# Mutating an antibody Fv against acylphosphatase

The target was acylphosphatase from Gammaproteobacteria: MTKRTIRVRVSGHVQGVGYREFVRRHAERWGLTGHAINQDDGAVEVIACGEATAIAELIDLLWEGPPAADVIEVSVEEATLIAPASFTTS

The starting Fv, numbered sequentially along each chain: VH: EVKLLESGPGLVAPSESLSITCTISGFEKKIRMLSWIRQPPGKGLEWLGVIFSKDKTAFNSLFKSRLSITRDNSKSQVFLEMDSLQTDDTAMYYCAKDEGFFFVAYWGQGTSVTVSS VL: EIVMTQSPKFMSTSIGDRVNITCKATQNVIFFATWYQQKPGQSPQALIFLADNRYTGVPARFTGSGSGTDFTLTINNVKSEDLADYFCLQNYKTPLTFGSGTKLEIK

Folding the sequences together gives this model.
Amino acid sequence: MTKRTIRVRVSGHVQGVGYREFVRRHAERWGLTGHAINQDDGAVEVIACGEATAIAELIDLLWEGPPAADVIEVSVEEATLIAPASFTTS
Amino acid sequence: EVKLLESGPGLVAPSESLSITCTISGFEKKIRMLSWIRQPPGKGLEWLGVIFSKDKTAFNSLFKSRLSITRDNSKSQVFLEMDSLQTDDTAMYYCAKDEGFFFVAYWGQGTSVTVSS
Amino acid sequence: EIVMTQSPKFMSTSIGDRVNITCKATQNVIFFATWYQQKPGQSPQALIFLADNRYTGVPARFTGSGSGTDFTLTINNVKSEDLADYFCLQNYKTPLTFGSGTKLEIK
């Protein structure tokens, strides 16, 4: 199966609500690597690498987020980053 | 197995409103995203909008001012409301389950709506 | 909005032939393209998602290819049951937009 890497920007009320851990937990369940990083403008950047079907499932969950999140937009871009060994947060 | 069934009025007079119900069976699984699509006779498919798991919606801008999508989770139903129908709103209307980033995977049978006096 | 330009509009082919149907997007949609089959009197059914992944139960003679702006559905060894309309969809950004369709007829 072909591995893909994408960069996603999630905007809304998504910092300080457990968003990054929510993403990490689900990404690991589906065998995805990458990261979720808070941005200075209040968004979260997600890099996801793995099977295209797993990435699609993750993006669907990015729209939901944890209970306290209020997601306004999920923007997807192609990424060329080297695949990380695990999924991290910062 | 998830099944989707659309139910609507069949015939609607011009300038009146349309209400279509999508009933979801197998509801013990959460449906995170559900789209509405229509197909005018002999024409292609038009995406109308989507409802997300937290009931946020997004609409095709061509129809945005006339559309409402709502959900009743206790009945496993999603509703499409459309105002100010005209004859060119005649179409087969489908609800469809999204599976991962707007992959519209499972389609209902559709319900035919004719707008005529 | 992203326009999906699908061609050909109409194709007549023989059993056993290889058929190519193309879609071109006005913007980069990465790999977020889906192909559907709609047999007469039926609702659309998924064939290919994420550009090149066959949906569950779809015969191996259906393949998808492409990325970015150019996408192709290939039907190898066409069979009589392949009489249908075929549509692409970009599922990268809302509003989701479909190609205008290709009517495939079997001689």
């Amino acid at each position: 199966m072909t591995k893909r890497t994408i960069r996603v920007r999630v905007s809304g009320h998504v910092q300080g609500v457990g968003y990054r851990e929510f993403v990490r937990r689900h990404a690991e369940r589906w065998g995805l690597t990458g990261h979720a990083i808070n941005q200075d403008d209040g968004a979260v950047e997600v890099i996801a690498c793995g099977e295209a079907t797993a990435i699609a499932e993750l993006i669907d969950l990015l729209w939901e987020g944890p209970p306290a999140a209020d997601v306004i937009e999920v923007s997807v871009e192609e990424a060329t980053l080297i695949a990380p060994a695990s999924f991290t947060t910062s | 197995e998830v099944k989707l069934l659309e139910s609507g009025p069949g015939l609607v007079a011009p300038s009146e409103s349309l209400s279509i119900t999508c009933t979801i069976s197998g509801f013990e699984k959460k449906i995170r995203m559900l789209s509405w699509i229509r197909q005018p006779p002999g024409k292609g498919l038009e995406w109308l909008g989507v409802i997300f798991s937290k009931d946020k919606t997004a609409f095709n801008s061509l129809f945005k001012s006339r559309l409402s999508i709502t959900r009743d989770n206790s009945k496993s139903q999603v509703f499409l409301e459309m105002d100010s129908l005209q004859t060119d709103d005649t179409a087969m209307y489908y609800c469809a389950k999204d599976e991962g980033f707007f992959f519209v995977a499972y389609w209902g049978q559709g319900t035919s709506v004719t707008v005529s006096s | 909005e992203i326009v999906m330009t699908q061609s050909p509009k109409f194709m007549s082919t023989s059993i056993g032939d290889r058929v190519n149907i193309t879609c071109k997007a006005t913007q980069n949609v990465i790999f977020f393209a889906t192909w559907y089959q709609q047999k007469p009197g039926q609702s659309p059914q998924a064939l290919i998602f994420l550009a090149d992944n066959r949906y569950t139960g779809v015969p191996a003679r259906f393949t998808g290819s492409g990325s970015g702006t150019d996408f192709t559905l290939t039907i190898n060894n066409v069979k009589s049951e392949d009489l249908a309309d075929y549509f692409c969809l970009q599922n990268y950004k809302t509003p989701l937009t479909f190609g205008s369709g290709t009517k495939l007829e079997i001689k």

All structures and binding outcomes here were computed, and none was measured.

## Heavy-chain His101, light-chain Ile92

What histidine in place of heavy-chain Phe101 and isoleucine in place of light-chain Tyr92 did was boost predicted binding. Histidine kept phenylalanine's packing against target Ile59 and Val76, and its polar ring added a hydrogen bond to Trp63. That may have outweighed losing tyrosine's hydrogen bond to the target's Val76 backbone. This design became the parent.

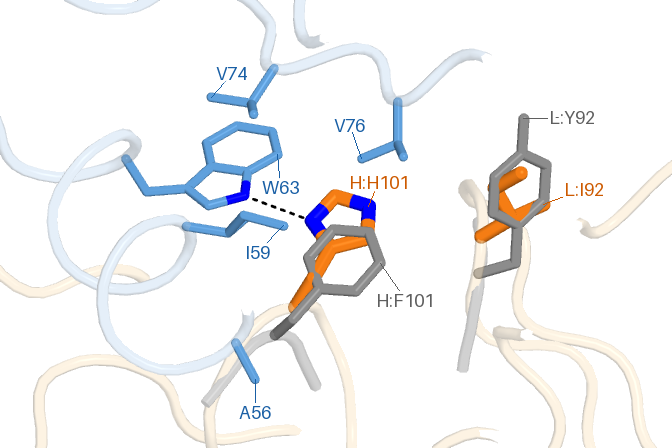
Heavy-chain His101 and light-chain Ile92 near target Ile59, Trp63 and Val76, with old side chains gray, new ones orange and target residues blue. Dashes in these pictures mark polar contacts in a single prediction; a bond that most other predictions lack is treated as absent in the text.

## Heavy-chain Arg52 and Val98

Arginine in place of heavy-chain Phe52, with valine in place of Asp98, made predicted binding stronger. Like phenylalanine, arginine lay against target Trp63, but it also hydrogen-bonded to the backbone of Val71 and Ile72. Heavy-chain Lys56 gained a salt bridge to target Asp70, while position 98 stayed out of contact. Both mutations were kept.

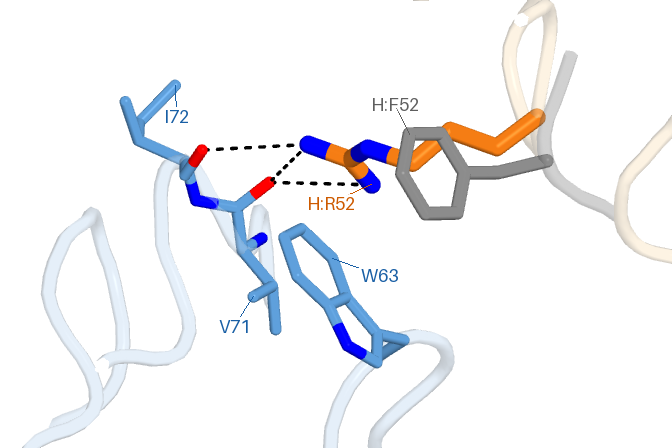
Heavy-chain Arg52 with target Trp63, Val71 and Ile72.

## Heavy-chain Gly33, Ile56 and Gln58

Glycine in place of heavy-chain Met33, isoleucine in place of Lys56 and glutamine in place of Ala58 weakened the predicted interaction. Methionine's packing on target Trp63 and lysine's salt bridge to Asp70 both disappeared, and glutamine's glancing contacts apparently could not compensate. The parent stayed.

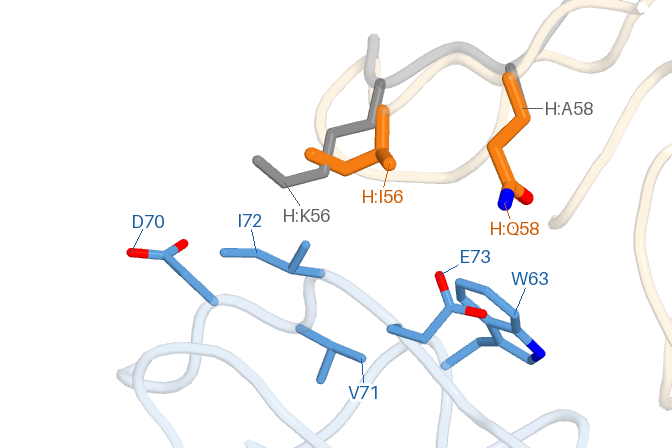
Heavy-chain Ile56 and Gln58 near target Trp63, Asp70, Val71 and Glu73.

## Heavy-chain Leu100, light-chain His53 and Ile94

With leucine in place of heavy-chain Gly100, histidine in place of light-chain Asn53 and isoleucine in place of light-chain Thr94, predicted binding went up. Glycine had only skimmed a target helix. Leucine packed on its Ala56 and Glu57, and the heavy-chain backbone at 100 and 101 hydrogen-bonded to its Asp60. His53 settled against target Thr53, while Ile94 made no lasting contact. The closer fit plausibly offset lost salt bridges to target Asp60 and Arg4. This design became the parent.

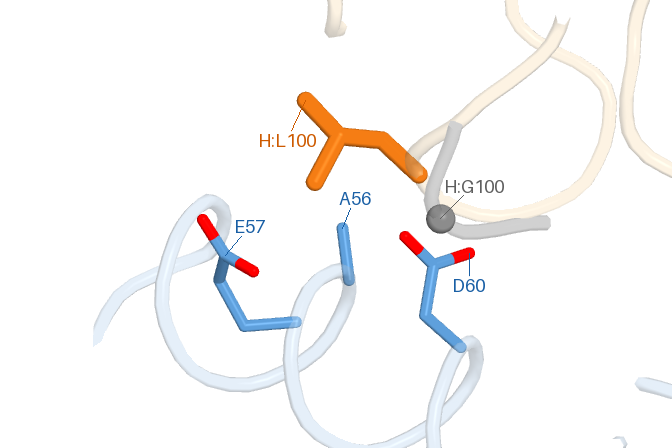
Heavy-chain Leu100 with target Ala56, Glu57 and Asp60.

## Heavy-chain Gln54 and Tyr101, light-chain Thr92

The bottom line on glutamine in place of heavy-chain Lys54, tyrosine in place of heavy-chain His101 and threonine in place of light-chain Ile92 was much poorer predicted binding. Tyrosine preserved histidine's packing but lacked its hydrogen bond to target Trp63. Glutamine lost lysine's bond to the target's Ala69 backbone, and threonine only grazed Val76. Any of these could have contributed, and none was kept.

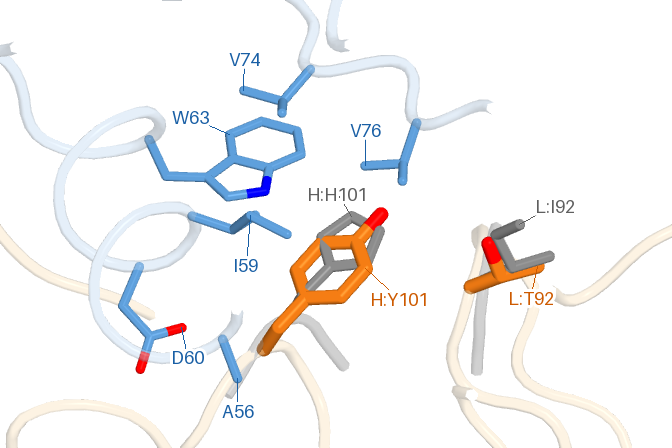
Heavy-chain Tyr101 and light-chain Thr92 near target Ile59, Trp63 and Val76.

## Heavy-chain Ala53 and Leu56

What alanine in place of heavy-chain Ser53 and leucine in place of Lys56 did was leave predicted binding about as it was. Serine had contributed little contact. Leucine gave up the salt bridge to target Asp70, but heavy-chain Lys54 took it over, suggesting that either lysine could serve. The parent stayed.

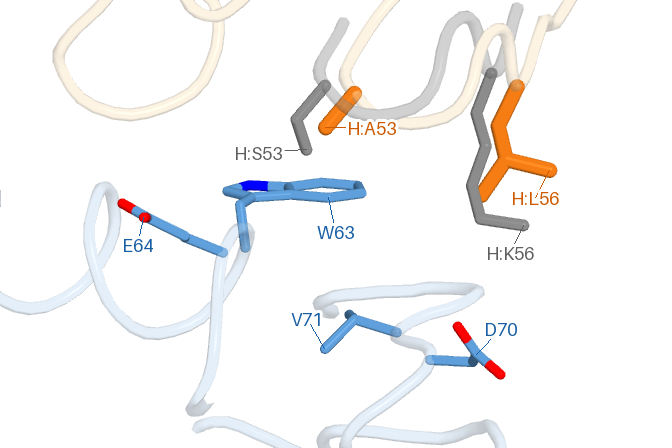
Heavy-chain Ala53 and Leu56 near target Trp63, Glu64, Asp70 and Val71.

## Heavy-chain Lys99, light-chain Val52

Lysine in place of heavy-chain Glu99 and valine in place of light-chain Asp52 made little difference to predicted binding. Despite the charge reversal, position 99 still only brushed target Asp60, and position 52 remained out of contact. Neither mutation was adopted.

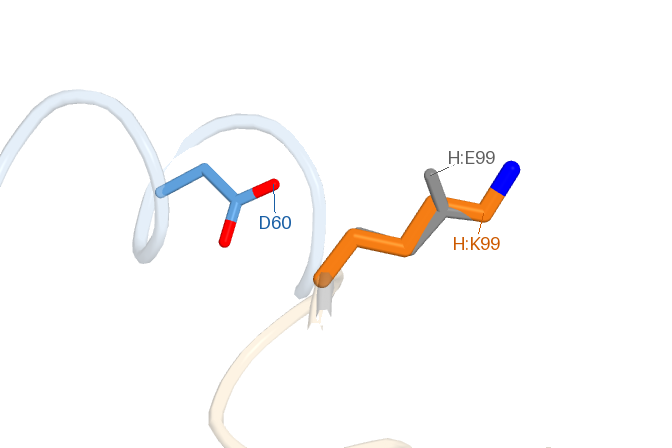
Heavy-chain Lys99 with target Asp60.

## Light-chain Tyr31 and Phe50

The thing to know about tyrosine in place of light-chain Phe31 and phenylalanine in place of Leu50 was that they weakened the predicted interaction. Position 31 lost target Ile55, and position 50 lost Thr53. The larger side chains may have sat less snugly against this helix, so the parent stayed.

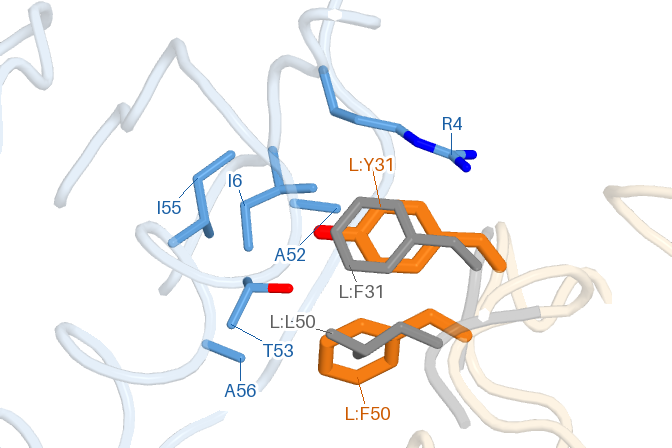
Light-chain Tyr31 and Phe50 near target Arg4, Ile6, Thr53 and Ile55.

## Heavy-chain Phe100, light-chain Trp32

Predicted binding went down with phenylalanine in place of heavy-chain Leu100 and tryptophan in place of light-chain Phe32. Both kept their predecessors' contacts, but neighbors lost packing on target Ile6 and Ile55 and a hydrogen bond to Asp60. The extra bulk perhaps displaced the surrounding loops. Both mutations were dropped.

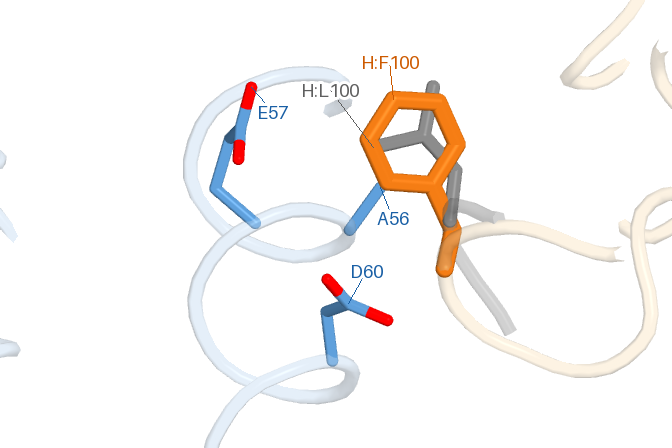
Heavy-chain Phe100 with target Ala56, Glu57 and Asp60.

## Light-chain Ile28 and Gly50

For isoleucine in place of light-chain Asn28 and glycine in place of Leu50, the bottom line was poorer predicted binding. Isoleucine touched target Glu78 but could not replace asparagine's hydrogen bond. Glycine, lacking a side chain, gave up leucine's packing on target Ala52, Thr53 and Ala56. The parent stayed.

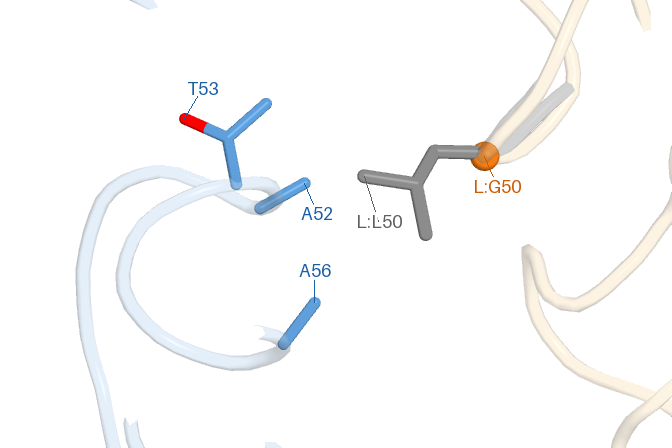
Light-chain Gly50 with target Ala52, Thr53 and Ala56.

## Heavy-chain Ala53 and Leu102, light-chain Lys53

Alanine in place of heavy-chain Ser53, leucine in place of heavy-chain Phe102 and lysine in place of light-chain His53 left predicted binding essentially as it was. Alanine met target Glu64, leucine still packed on Trp63, and lysine traded Thr53 packing for a salt bridge to Glu51. New hydrogen bonds from heavy-chain Lys54 may have balanced lost light-chain packing. The parent stayed.

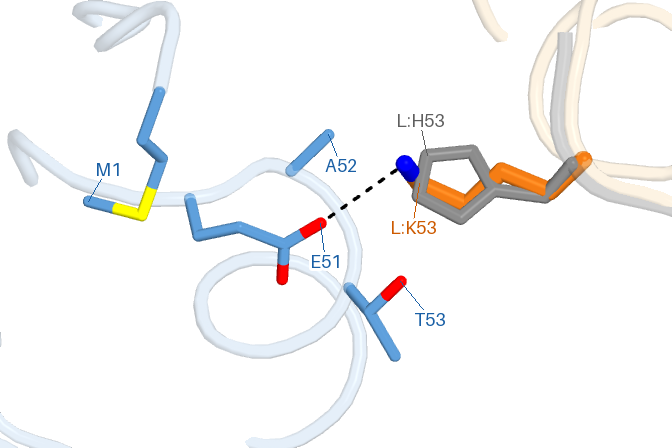
Light-chain Lys53 near target Glu51 and Thr53.

## Heavy-chain Leu101, light-chain Asn30

Leucine in place of heavy-chain His101 and asparagine in place of light-chain Ile30 made predicted binding much weaker. Leucine held target Ile59 but lost Trp63, Val76 and both of the position's hydrogen bonds. Small, polar asparagine surrendered isoleucine's firm packing on target Ile6, Glu77 and Glu78. Neither mutation was kept.

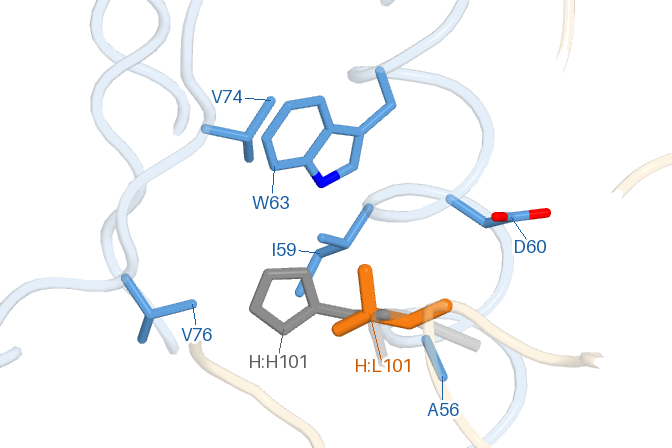
Heavy-chain Leu101 near target Ile59, Asp60, Trp63 and Val76.

## Heavy-chain Ser100 and Phe101

Serine in place of heavy-chain Leu100 and phenylalanine in place of His101 greatly weakened the predicted interaction. Serine hydrogen-bonded to target Glu57 and phenylalanine retained histidine's packing, but the bonds to Asp60 and Trp63 vanished. Packing alone seemed insufficient at 101, though serine may have shared the blame. The parent stayed.

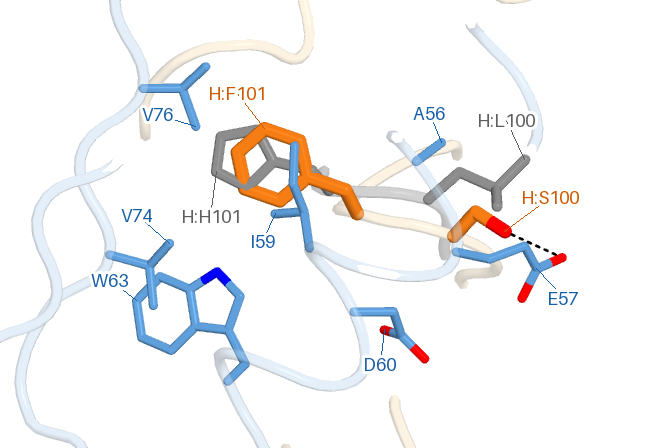
Heavy-chain Ser100 and Phe101 near target Glu57, Asp60 and Trp63.

## Heavy-chain Arg100, light-chain Trp92

With arginine in place of heavy-chain Leu100 and tryptophan in place of light-chain Ile92, predicted binding went down. Arginine formed a salt bridge to target Glu57, and tryptophan hydrogen-bonded to the Val76 backbone. These gains apparently did not cover losing position 100's bond to target Asp60 and nearby packing on Trp63, Ile6 and Ile55. Both mutations were dropped.

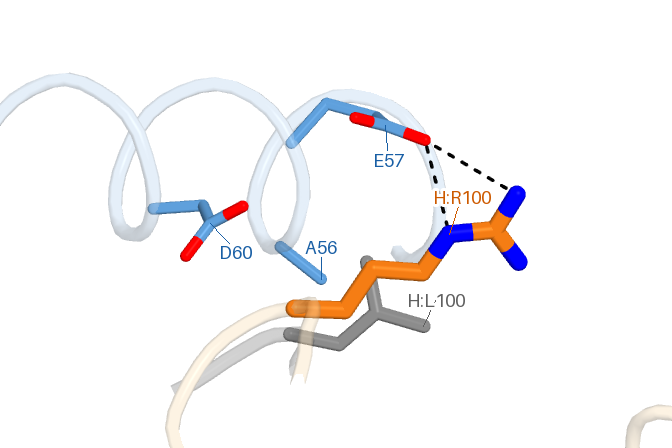
Heavy-chain Arg100 with target Ala56, Glu57 and Asp60.

## Heavy-chain Thr52, light-chain Phe30

The bottom line on threonine in place of heavy-chain Arg52 and phenylalanine in place of light-chain Ile30 was poorer predicted binding. Threonine, probably too short, lost arginine's hold on target Trp63 and Val71. Phenylalanine exchanged contact with target Ile6 for Val76. The parent stayed.

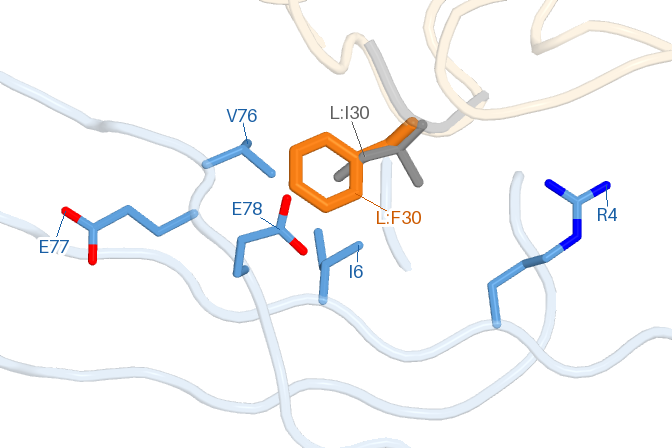
Light-chain Phe30 near target Ile6, Val76, Glu77 and Glu78.

## What this target wants

The best design came from the fourth set of mutations and was predicted to bind far better than the start. It had gained heavy-chain Arg52, Val98, Leu100 and His101, and light-chain His53, Ile92 and Ile94.

Its sequence was: VH: EVKLLESGPGLVAPSESLSITCTISGFEKKIRMLSWIRQPPGKGLEWLGVIRSKDKTAFNSLFKSRLSITRDNSKSQVFLEMDSLQTDDTAMYYCAKVELHFFVAYWGQGTSVTVSS VL: EIVMTQSPKFMSTSIGDRVNITCKATQNVIFFATWYQQKPGQSPQALIFLADHRYTGVPARFTGSGSGTDFTLTINNVKSEDLADYFCLQNIKIPLTFGSGTKLEIK

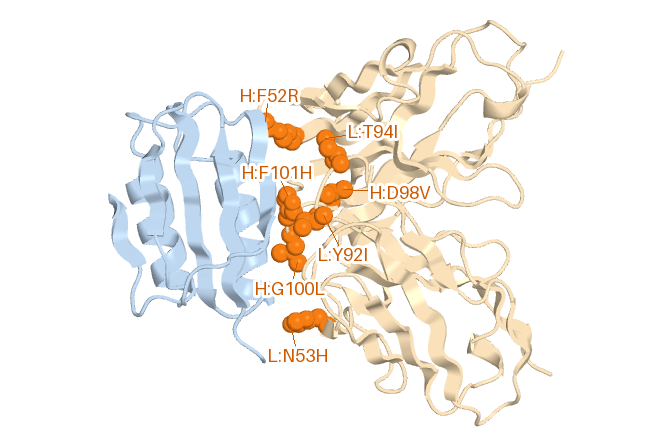
The final complex, with target pale blue, binder pale orange and mutated side chains as orange spheres.

Mutations always came in groups, so individual preferences remain inferences. In the heavy chain, the predictions favored histidine at 101, packing on target Ile59 and Val76 while hydrogen-bonding to Trp63. They favored leucine at 100, with the loop backbone bonded to target Asp60, and a long donor such as arginine at 52 reaching the target's Val71 backbone. Heavy-chain Met33 against target Trp63 and a lysine near target Asp70 also appeared useful.

In the light chain, they favored hydrophobic Ile30, Phe31, Phe32 and Leu50 covering the target's strands and adjacent helix.

The predictions argued against replacing heavy-chain His101, trimming packed side chains to glycine, enlarging residues that already fitted, and adding a salt bridge at the expense of neighboring packing and backbone hydrogen bonds.